Target, the SUMO-conjugating enzyme UBC9-A from Trichinella (possibly one domain of it): MDRRSSGALLPRPLKRRDGTFDKSTWECFVSGPKDSPWEGGIFKVYVGYDSSANQSTSLPKQIWFDPPLMHPNVYSNGIINLSVLNGYDVVNLNDILTCVQDMLAEPNLDIVANATMHHLYVKDREAYNNYVRNLTTAYNESTKLPR
Starting binder, a 94-residue minibinder: MTIEEAIERIRARFERLKERFEREGPKPDDFEEIAELFESFETLLKDDPISEEASYFIFQVKLLKGKKNISATIKVLLALLEAFIDFLEERVRQ

Predicted starting complex, target first:
Amino acid sequence: MDRRSSGALLPRPLKRRDGTFDKSTWECFVSGPKDSPWEGGIFKVYVGYDSSANQSTSLPKQIWFDPPLMHPNVYSNGIINLSVLNGYDVVNLNDILTCVQDMLAEPNLDIVANATMHHLYVKDREAYNNYVRNLTTAYNESTKLPR
Amino acid sequence: MTIEEAIERIRARFERLKERFEREGPKPDDFEEIAELFESFETLLKDDPISEEASYFIFQVKLLKGKKNISATIKVLLALLEAFIDFLEERVRQ
């Protein structure tokens, strides 16, 4: 059985509109975990560091989905609550992206960033799963082609 | 009127929509009615950070309109709106 190192994680520095690179912000992609309602999704996530920080040893300043992803640990504007990293031994960018992928499969219920999604997850898991599947399908269509 | 009373009025509108959907199935205007209910909360809660969730759910309703399996999609959106209202009611009463 093949061992997957990180799924579909393709980090690269953010390219600005003028063609230069913002070396403090990384454009990444996270695949939806297998056996989750996110399965089949490819989600664009950005990891931003303080521009004055040593990125190889620093925690990120901000992590976010763009377009915004509706999830219990993700604010409605797409920003991930960084407390999801608690308990992870974060050494590099791949560790962060692994944590984000794990978060999709298993929300941290002690962290409420999107109150409605948290409530739905806790109170009506079937409805949560169905909504997430619809969202994942719509998200993939947006990522492939503008509609 | 109080915020709690306003939430109760919007809940009543939601319940009428939910009952009609359960009895008669989807209608073309259901997406707009769901969006209008979220808009009512967006306006009511304009100074509350949760209004940002309502704003994005309005966008989601519009994004999902016209997708296949209309009845299942409306059912999912009604569950989402119910969860939003349930959370607000729990928060107000705590």

The site on the target combines loops and helices. Pro67, Pro68, Met70 and Ser76 lie in loops, as do Ala113 and Asn114, which lead into a helix carrying Ala115, Thr116, Met117, His119, Leu120 and Lys123. A second helical stretch offers Tyr131, Asn134, Leu135, Thr137, Ala138 and Tyr139, with Glu141 in the loop after it. Much of this surface is nonpolar, but polar groups are scattered through it.

The binder meets the site with its helices 3 and 4. On helix 3, Glu53 lies against the target's Asn114 and Ala115, and its side chain hydrogen-bonds to Thr116 and to the backbone of Ala115 and Thr116. Nearby, binder Tyr56 covers the target's Pro68 and Met70, Phe57 covers Met70 and Thr116, and Gln60 hydrogen-bonds to Tyr131. Binder Lys67, in the loop between the helices, forms a salt bridge with the target's Glu141. On helix 4, Val76 and Leu80 rest on the target's Tyr131, Ala83 on Leu120, Phe84 on Thr116, and Phe87 on Ala115 and His119. Every structure and every binding outcome described here is a computer prediction; nothing has been measured.

The first step makes three replacements in the parent: Glu52 to Tyr and Glu53 to Arg on helix 3, and Glu90 to Ser on helix 4. Together they are predicted to diminish binding by a large margin, and the parent stays. In the parent, binder Glu52 only grazes the target's Ser76 and Glu90 only grazes His119 and Lys123, while Glu53 holds the hydrogen bonds to Ala115 and Thr116. The model finds no dependable placement for the variant, so there are no new contacts to read. Arg53 reverses the charge at the best-connected of the three positions, which may contribute, but the step does not separate the replacements.

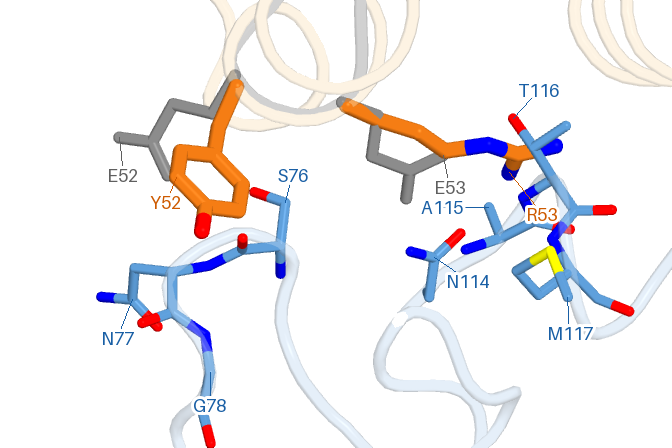
The binder replacements Glu53 to Arg and Glu52 to Tyr, laid onto the earlier design's pose, with the old side chains in gray, the new ones in orange, and target residues including Ser76, Asn114, Ala115 and Thr116 in blue. These views use one predicted model apiece and draw its polar contacts as dashes; the text goes by what most predictions agree on, which may be fewer bonds.

The next step tries Ile50 to Tyr on helix 3 with Phe84 to Leu and Glu90 to Ile on helix 4. A large loss of binding is predicted, so the parent is kept. Binder Ile50 has only slight contact with the target's Ala115, and Glu90 has little more with His119 and Lys123; Phe84 is the one that lies firmly against Thr116. Leu84 stays nonpolar but gives up the aromatic ring, a plausible part of the loss. Again the variant has no trustworthy pose, and the blame cannot be divided.

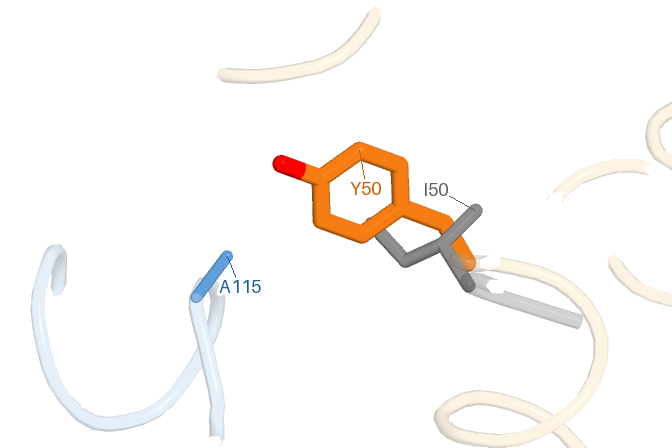
The binder replacement Ile50 to Tyr, shown beside the target's Ala115.

Here the replacements are Tyr56 to Ala on helix 3 and Ala79 to Gly on helix 4. The pair is predicted to boost binding, and the design carrying both becomes the parent. Tyr56 had rested on the target's Pro68 and Met70 and hydrogen-bonded to the backbone of Pro68. Ala56 gives up that bond and sits against Met70 and Ser76 instead. At position 79, a slight touch on the target's Leu120 remains, while the one on Ala127 disappears. The smaller Ala56 may let this part of helix 3 settle more comfortably, but the contact list alone does not explain the gain, and either replacement could be responsible.

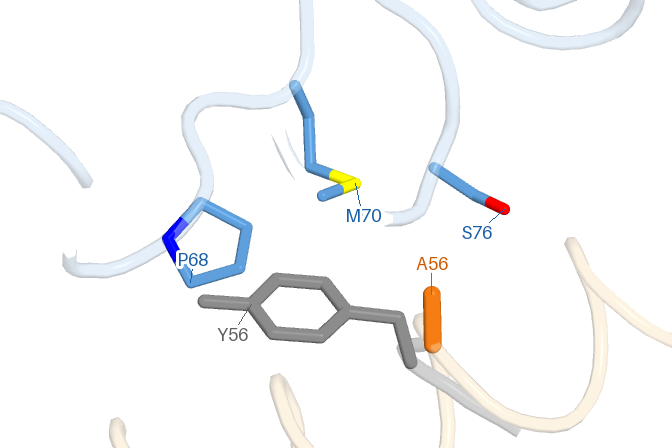
The binder replacement Tyr56 to Ala, with the target's Pro68, Met70 and Ser76.

From this new parent, the step changes Glu52 to Gln on helix 3 and Glu90 to Lys on helix 4. Predicted binding is essentially unchanged, and the parent carries on. Gln52 gains a hydrogen bond from its own backbone to the target's Ser76, where Glu52 had only grazed that residue. Lys90 loses the faint contact that Glu90 had with His119 and Lys123. A positive side chain has little reason to stay near the target's Lys123, so a small gain at one end may be offset by a small loss at the other.

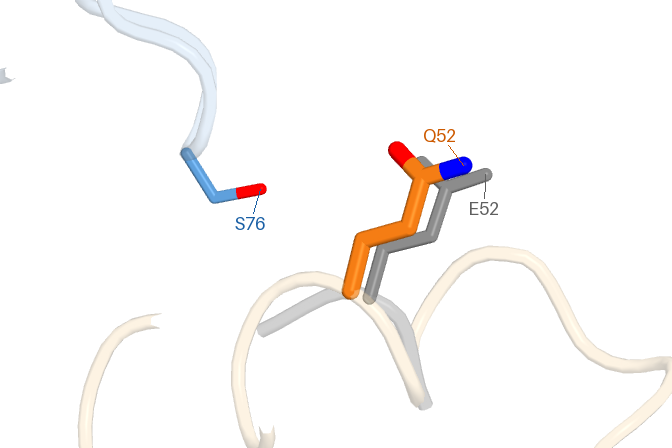
The binder replacement Glu52 to Gln, with the target's Ser76.

Now Leu64 becomes Ile near the end of helix 3, and Leu80 becomes Lys in helix 4. The pair is predicted to diminish binding greatly; the parent is retained. Leu64 only brushes the target's Asn134 and Ala138, and isoleucine is similar in size and character. Leu80, in contrast, lies squarely on the target's Tyr131. Putting a charged lysine in place of that greasy side chain is the likelier source of trouble, though the two are not tested apart and the variant has no reliable pose.

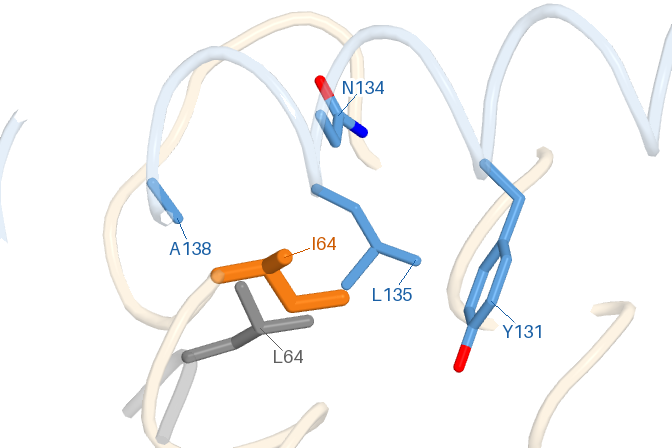
The binder replacement Leu64 to Ile, with the target's Tyr131, Asn134, Leu135 and Ala138.

Two helix 4 positions change together in this step: Leu80 to Val and Phe84 to Thr. Binding is predicted to fall sharply, and the parent remains in place. This time the complex can be read. Val80 still rests on the target's Tyr131, and Thr84 exchanges Phe84's contact with Thr116 for a hydrogen bond to the same residue. Elsewhere, binder Leu63 reaches the target's Tyr139 and Lys67 pairs with Glu141, but Gln60 loses its hydrogen bond to Tyr131. Both new side chains are smaller, so the likely cost is nonpolar contact that one new hydrogen bond does not repay.

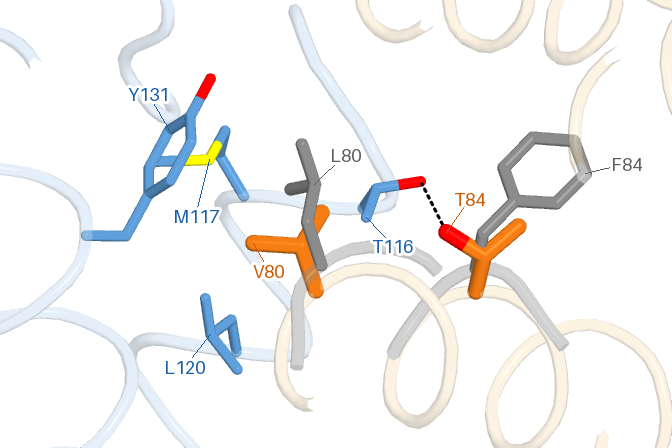
The binder replacements Leu80 to Val and Phe84 to Thr, with the target's Thr116, Met117, Leu120 and Tyr131.

Glu53 to Gly on helix 3 and Val76 to Leu on helix 4 come next. The prediction is a severe loss of binding, which leaves the parent as it was. Glycine has no side chain with which to replace Glu53's hydrogen bonds to the target's Ala115 and Thr116, and this is a reasonable suspect. Val76 sits on the target's Asn130 and Tyr131, where a leucine takes up more room. No confident arrangement emerges for the variant, so the share of each replacement stays open.

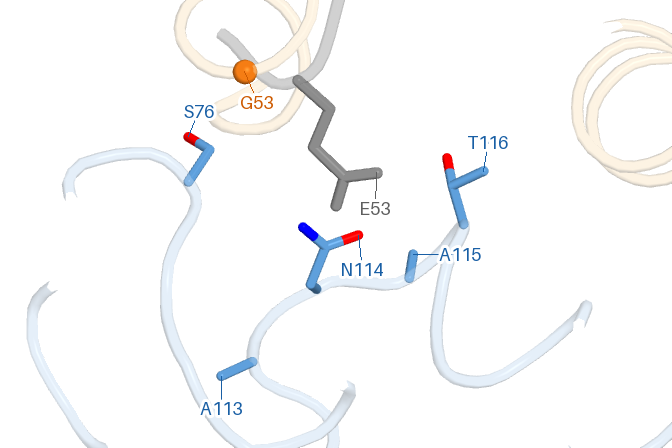
The binder replacement Glu53 to Gly, laid onto the earlier design's pose, with target residues including Ser76, Asn114, Ala115 and Thr116.

This step replaces Leu63 to Arg on helix 3, Lys67 to Leu in the following loop, and Phe84 to Met on helix 4. The trio is predicted to diminish binding, plainly though not drastically, and does not displace the parent. Oddly, the contacts look richer. Arg63 lies on the target's Pro67 and hydrogen-bonds to the backbone of Pro68, where Leu63 had merely brushed Ser142. Leu67 spreads over Asn134, Thr137 and Ala138, while Lys67 had touched only Ala138. Met84 keeps the contact with Thr116. The visible contacts do not explain the loss; what Leu67 gives up is a positive charge close to the target's Glu141.

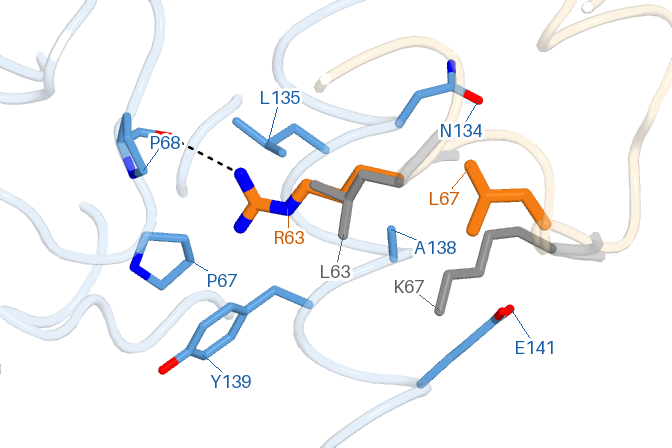
The binder replacements Lys67 to Leu and Leu63 to Arg, with target residues including Pro67, Pro68, Ala138, Tyr139 and Glu141.

Phe84 to Met appears again, now alongside Gln60 to Glu on helix 3. The model sees practically no change in binding, so the parent holds. Glu60 keeps the hydrogen bond to the target's Tyr131 but loses Gln60's contact with Met70. Met84 still covers Thr116, as Phe84 does. Methionine is large, flexible and nonpolar, which may be enough at this spot. The result suggests that Met84 is not very harmful in itself, unless Glu60 happens to compensate for it.

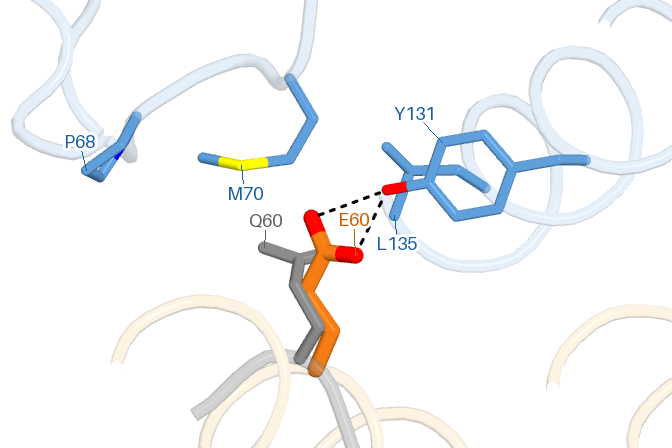
The binder replacement Gln60 to Glu, with the target's Pro68, Met70, Tyr131 and Leu135.

The replacements in this step are Glu53 to Leu on helix 3 and Leu80 to Val on helix 4. They are predicted to diminish binding by a wide margin, and the parent is unchanged. Leu53 cannot make the side-chain hydrogen bonds that Glu53 gives to the target's Thr116 and to the backbone of Ala115 and Thr116. Val80 is a shorter nonpolar group facing Tyr131. Either could hurt, and with no dependable pose for the variant, the step does not say which matters more.

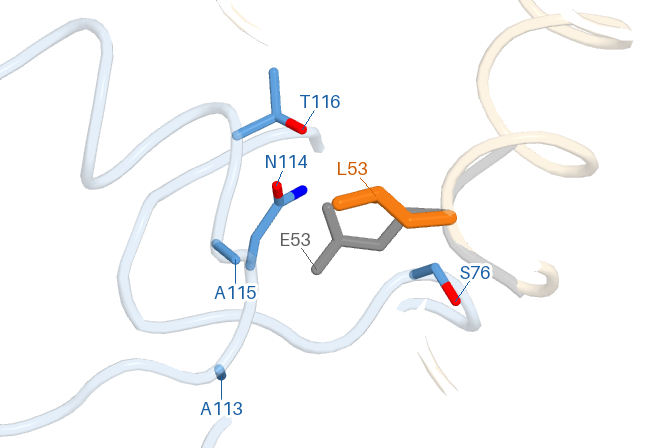
The binder replacement Glu53 to Leu, with the target's Ser76, Ala113, Asn114, Ala115 and Thr116.

Leu63 to Arg returns, this time with Val76 to Ala and Glu90 to Asp on helix 4. This combination is predicted to boost binding, and it becomes the new parent. Arg63 lies along the target's Pro67 and Tyr139. Ala76 keeps contact with Tyr131 and now meets Asn134 and Leu135, while Asp90 rests on His119 and hydrogen-bonds to it. Around them, binder Phe59 reaches Pro68, Gln60 shifts its hydrogen bond from Tyr131 to the backbone of Pro68, and the backbone of Lys68 bonds to Glu141. Ala56 lets go of Met70, and Asp86 of His119. A smaller residue at 76 may allow a closer fit, but the gain belongs to the three replacements jointly.

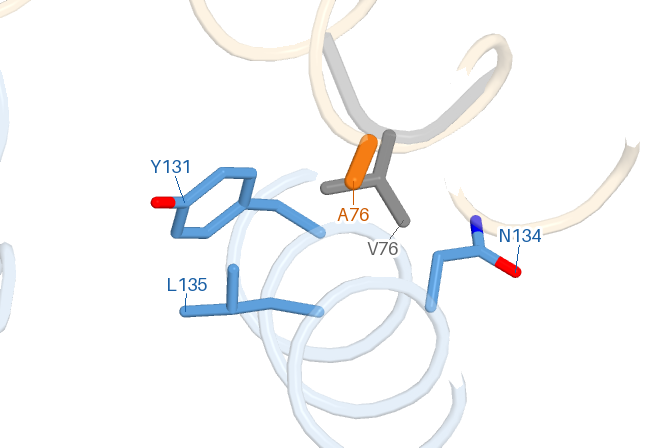
The binder replacement Val76 to Ala, with the old binder laid onto the new pose and the target's Tyr131, Asn134 and Leu135.

Working from that parent, the step changes Glu52 to Asp and Arg63 to Phe, both on helix 3. Binding is predicted to weaken clearly, and the parent stays in use. Asp52 grazes the target's Ser76 much as Glu52 did. Phe63 leaves Pro67 but covers Leu135, Ala138, Tyr139 and Ser142. The surroundings shift too: Ala56 regains Met70, Gln60 returns to Tyr131 and Lys67 meets Ala138, while Phe59 loses Pro68, Gln60 loses the backbone of Pro68, and Ala72 loses Thr137. Broad aromatic contact at 63 evidently does not guarantee a gain, perhaps because contacts near Pro67 and Pro68 are given up.

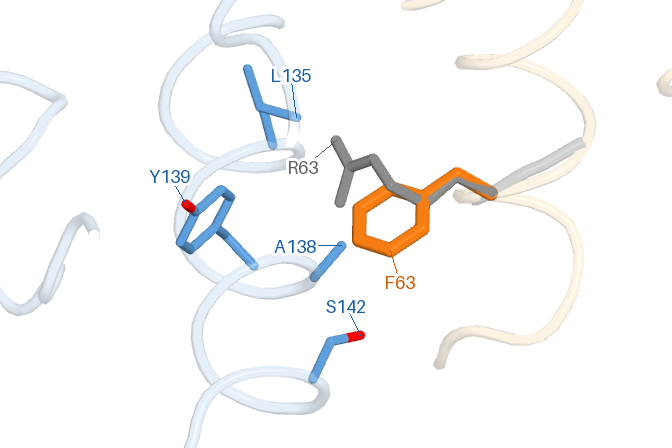
The binder replacement Arg63 to Phe, with the old binder laid onto the new pose and the target's Leu135, Ala138, Tyr139 and Ser142.

Three replacements come together here: Glu53 to Leu on helix 3, Lys68 to Glu in the loop, and Asp90 to Asn on helix 4. A heavy loss of binding is predicted; the parent is not replaced. Leu53 again removes the side chain that hydrogen-bonds to the target's Ala115 and Thr116. Glu68 brings a negative charge near the target's Glu141, which would be expected to repel it. Asn90 is neutral where Asp90 hydrogen-bonds to His119. The pose is too uncertain to show what survives, and the three effects remain entangled.

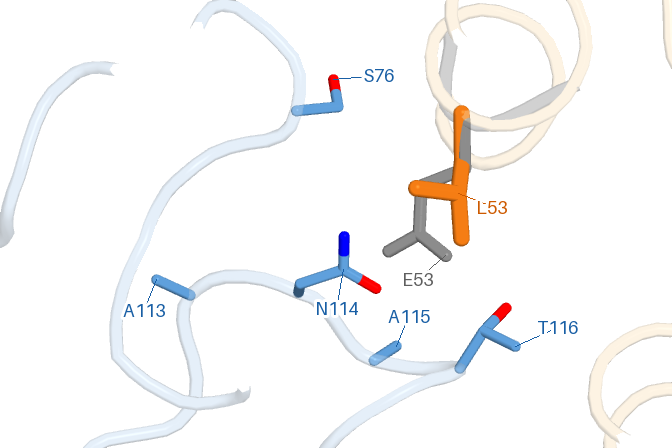
The binder replacement Glu53 to Leu, laid onto the pose of the parent, with the target's Ser76, Ala113, Asn114, Ala115 and Thr116.

Leu64 to Glu on helix 3 is paired with Leu80 to Phe on helix 4. The pair is predicted to diminish binding to a clear but not extreme degree, and the parent goes forward. Phe80 touches more of the target than Leu80 did, adding Met70, Thr116 and Met117 to Tyr131. Glu64, however, loses the slight touch on Leu135. Binder Glu53 picks up Ser76, while Phe57 loses Thr116, Phe59 loses Pro68, and Gln60 loses its hydrogen bond to the backbone of Pro68. The larger ring may displace neighbours that were already well placed, though Glu64 could also be at fault.

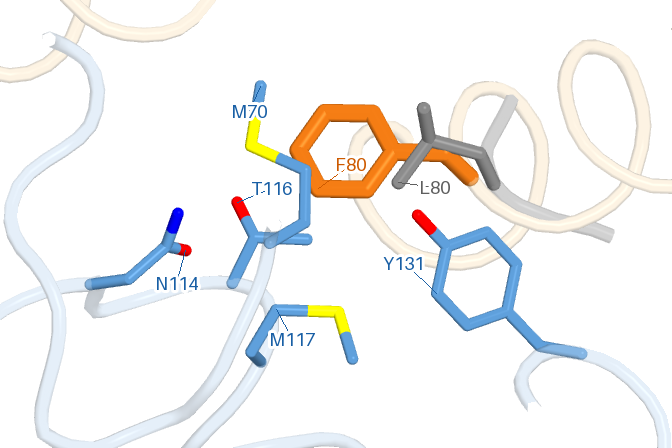
The binder replacement Leu80 to Phe, with the target's Met70, Asn114, Thr116, Met117 and Tyr131.

On helix 4, Ala72 becomes Val and Asp86 becomes Asn. No real change in binding is predicted, and the parent keeps its place. Val72 adds the target's Asn134 to the contact with Thr137 that Ala72 already had. Asn86 touches His119 as lightly as Asp86 did. Nearby, Lys67 gains contact with Ala138 and a hydrogen bond to its backbone, but Lys75 leaves Asn134. These modest gains and losses plausibly balance.

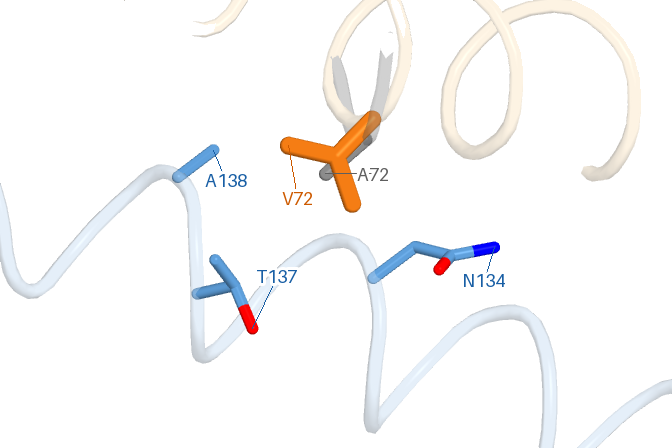
The binder replacement Ala72 to Val, with the target's Asn134, Thr137 and Ala138.

Lys67 to Met in the loop and Phe87 to Arg on helix 4 make up this step. They are predicted to diminish binding noticeably, so the parent is carried on. Met67 settles on the target's Tyr139, where Lys67 had lightly touched Ala138 and Glu141. Arg87 keeps Phe87's contacts with Ala115 and His119 and adds contact and a hydrogen bond with Thr116. Elsewhere, Leu64 gains Tyr139 and Asn69 hydrogen-bonds to Glu141. Against this, binder Glu53 loses its contacts with Asn114 and Ala115 and its hydrogen bond to the backbone of Ala115. That loss may outweigh the additions, but which replacement provokes it is unclear.

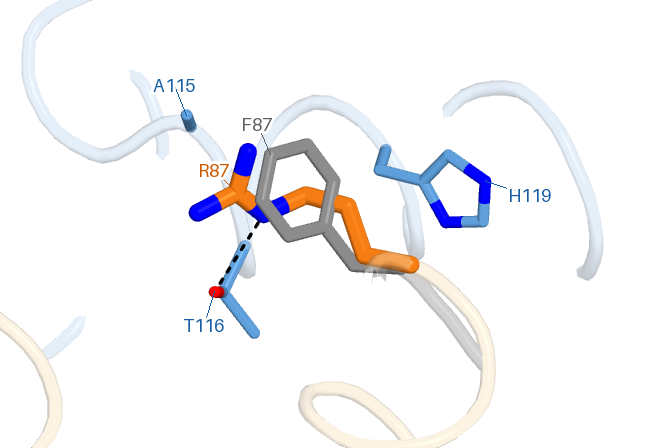
The binder replacement Phe87 to Arg, with the target's Ala115, Thr116 and His119.

Position 56 is revisited with Ala56 to Phe on helix 3, accompanied by Gly66 to Ser in the loop. Binding is predicted to stay about level, and the parent is not displaced. Phe56 keeps the target's Ser76 and adds Asn77, but binder Arg63 no longer rests on Tyr139. Neither Gly66 nor Ser66 has lasting contact with the target. The extra aromatic surface at 56 seems to buy little overall, perhaps because of the contact lost at 63.

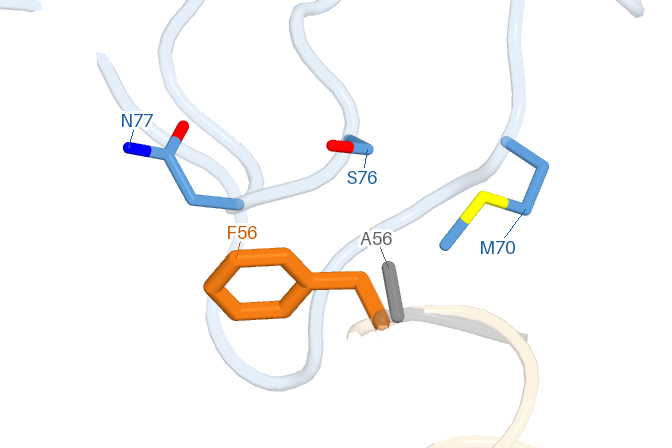
The binder replacement Ala56 to Phe, with the target's Met70, Ser76 and Asn77.

The step now combines Glu53 to Leu on helix 3 with Lys75 to Phe and Asp90 to Ser on helix 4. The outcome is a large predicted drop in binding, and the parent stands. Leu53 discards Glu53's hydrogen bonds to the target's Ala115 and Thr116. Phe75 exchanges a charged side chain beside Asn134 for an aromatic one, and Ser90 is smaller and uncharged where Asp90 bonds to His119. No reliable pose is available, so the contacts after the change are unknown and the loss cannot be assigned to one position.

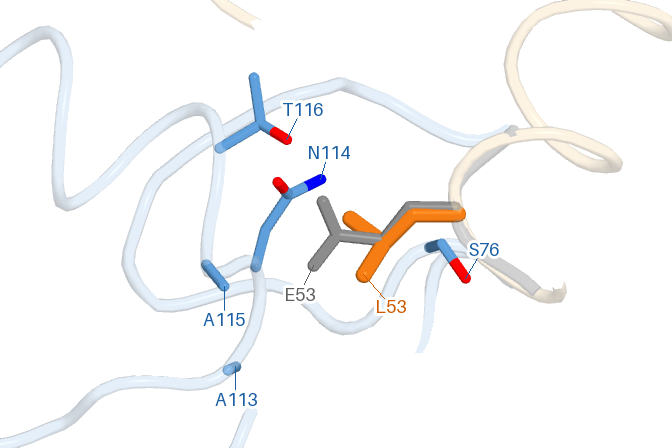
The binder replacement Glu53 to Leu, laid onto the pose of the parent, with the target's Ser76, Ala113, Asn114, Ala115 and Thr116.

The best design overall is therefore the parent formed when Arg63, Ala76 and Asp90 joined Ala56 and Gly79. Its predicted binding is far better than that of the starting binder, and its modelled interface is confident.

Final binder: MTIEEAIERIRARFERLKERFEREGPKPDDFEEIAELFESFETLLKDDPISEEASAFIFQVKRLKGKKNISATIKALLGLLEAFIDFLEDRVRQ

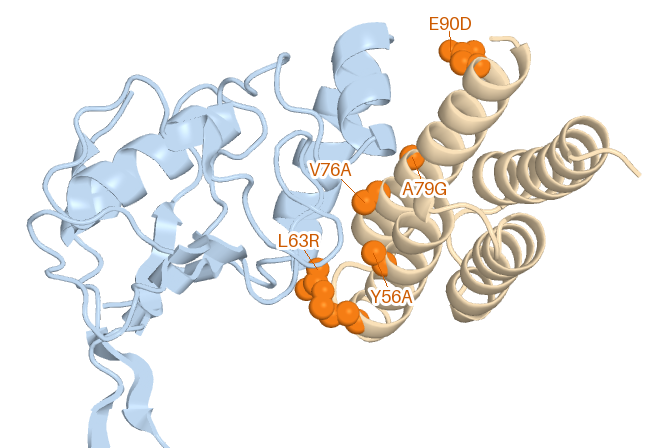
The whole final complex, with the target in pale blue, the binder in pale orange, and the side chains that differ from the start as orange spheres.

Taken together, the predictions favor a binder that keeps Glu at 53, hydrogen-bonded to the target's Ala115 and Thr116. Arg, Gly and Leu there all accompany large losses, although always with other replacements. Beside it, Phe57 bridges Met70 and Thr116, a contact no step tests directly.

Along helix 4, the target favors nonpolar side chains against Tyr131 and Thr116. Leu80 is the safest choice seen: Lys, Val and Phe all appear in weaker combinations. At 84, Phe serves well and Met looks tolerable, while Leu and Thr occur only in strongly weakened designs. Phe87 suits Ala115 and His119, and Arg87 offers no demonstrated advantage despite its added hydrogen bond.

Small residues deserve a place too. Ala76 sits well near Tyr131, Asn134 and Leu135, and Ala56 fits beside Ser76, where a larger Phe brings no predicted gain. At the edges, Asp90 can hydrogen-bond to His119, and Arg63 can reach Pro67 and Tyr139, though Arg63 helps only in one of its two combinations. Lys67 and Lys68 put positive charge near Glu141; replacing either coincides with weaker predicted binding, but never in isolation.

What to avoid, on this evidence, is losing Glu53, placing charge at 80, or adding bulk merely to lengthen the list of contacts. Several variants touch more of the target and are still predicted to bind less well, so a new contact is best judged together with the ones it displaces.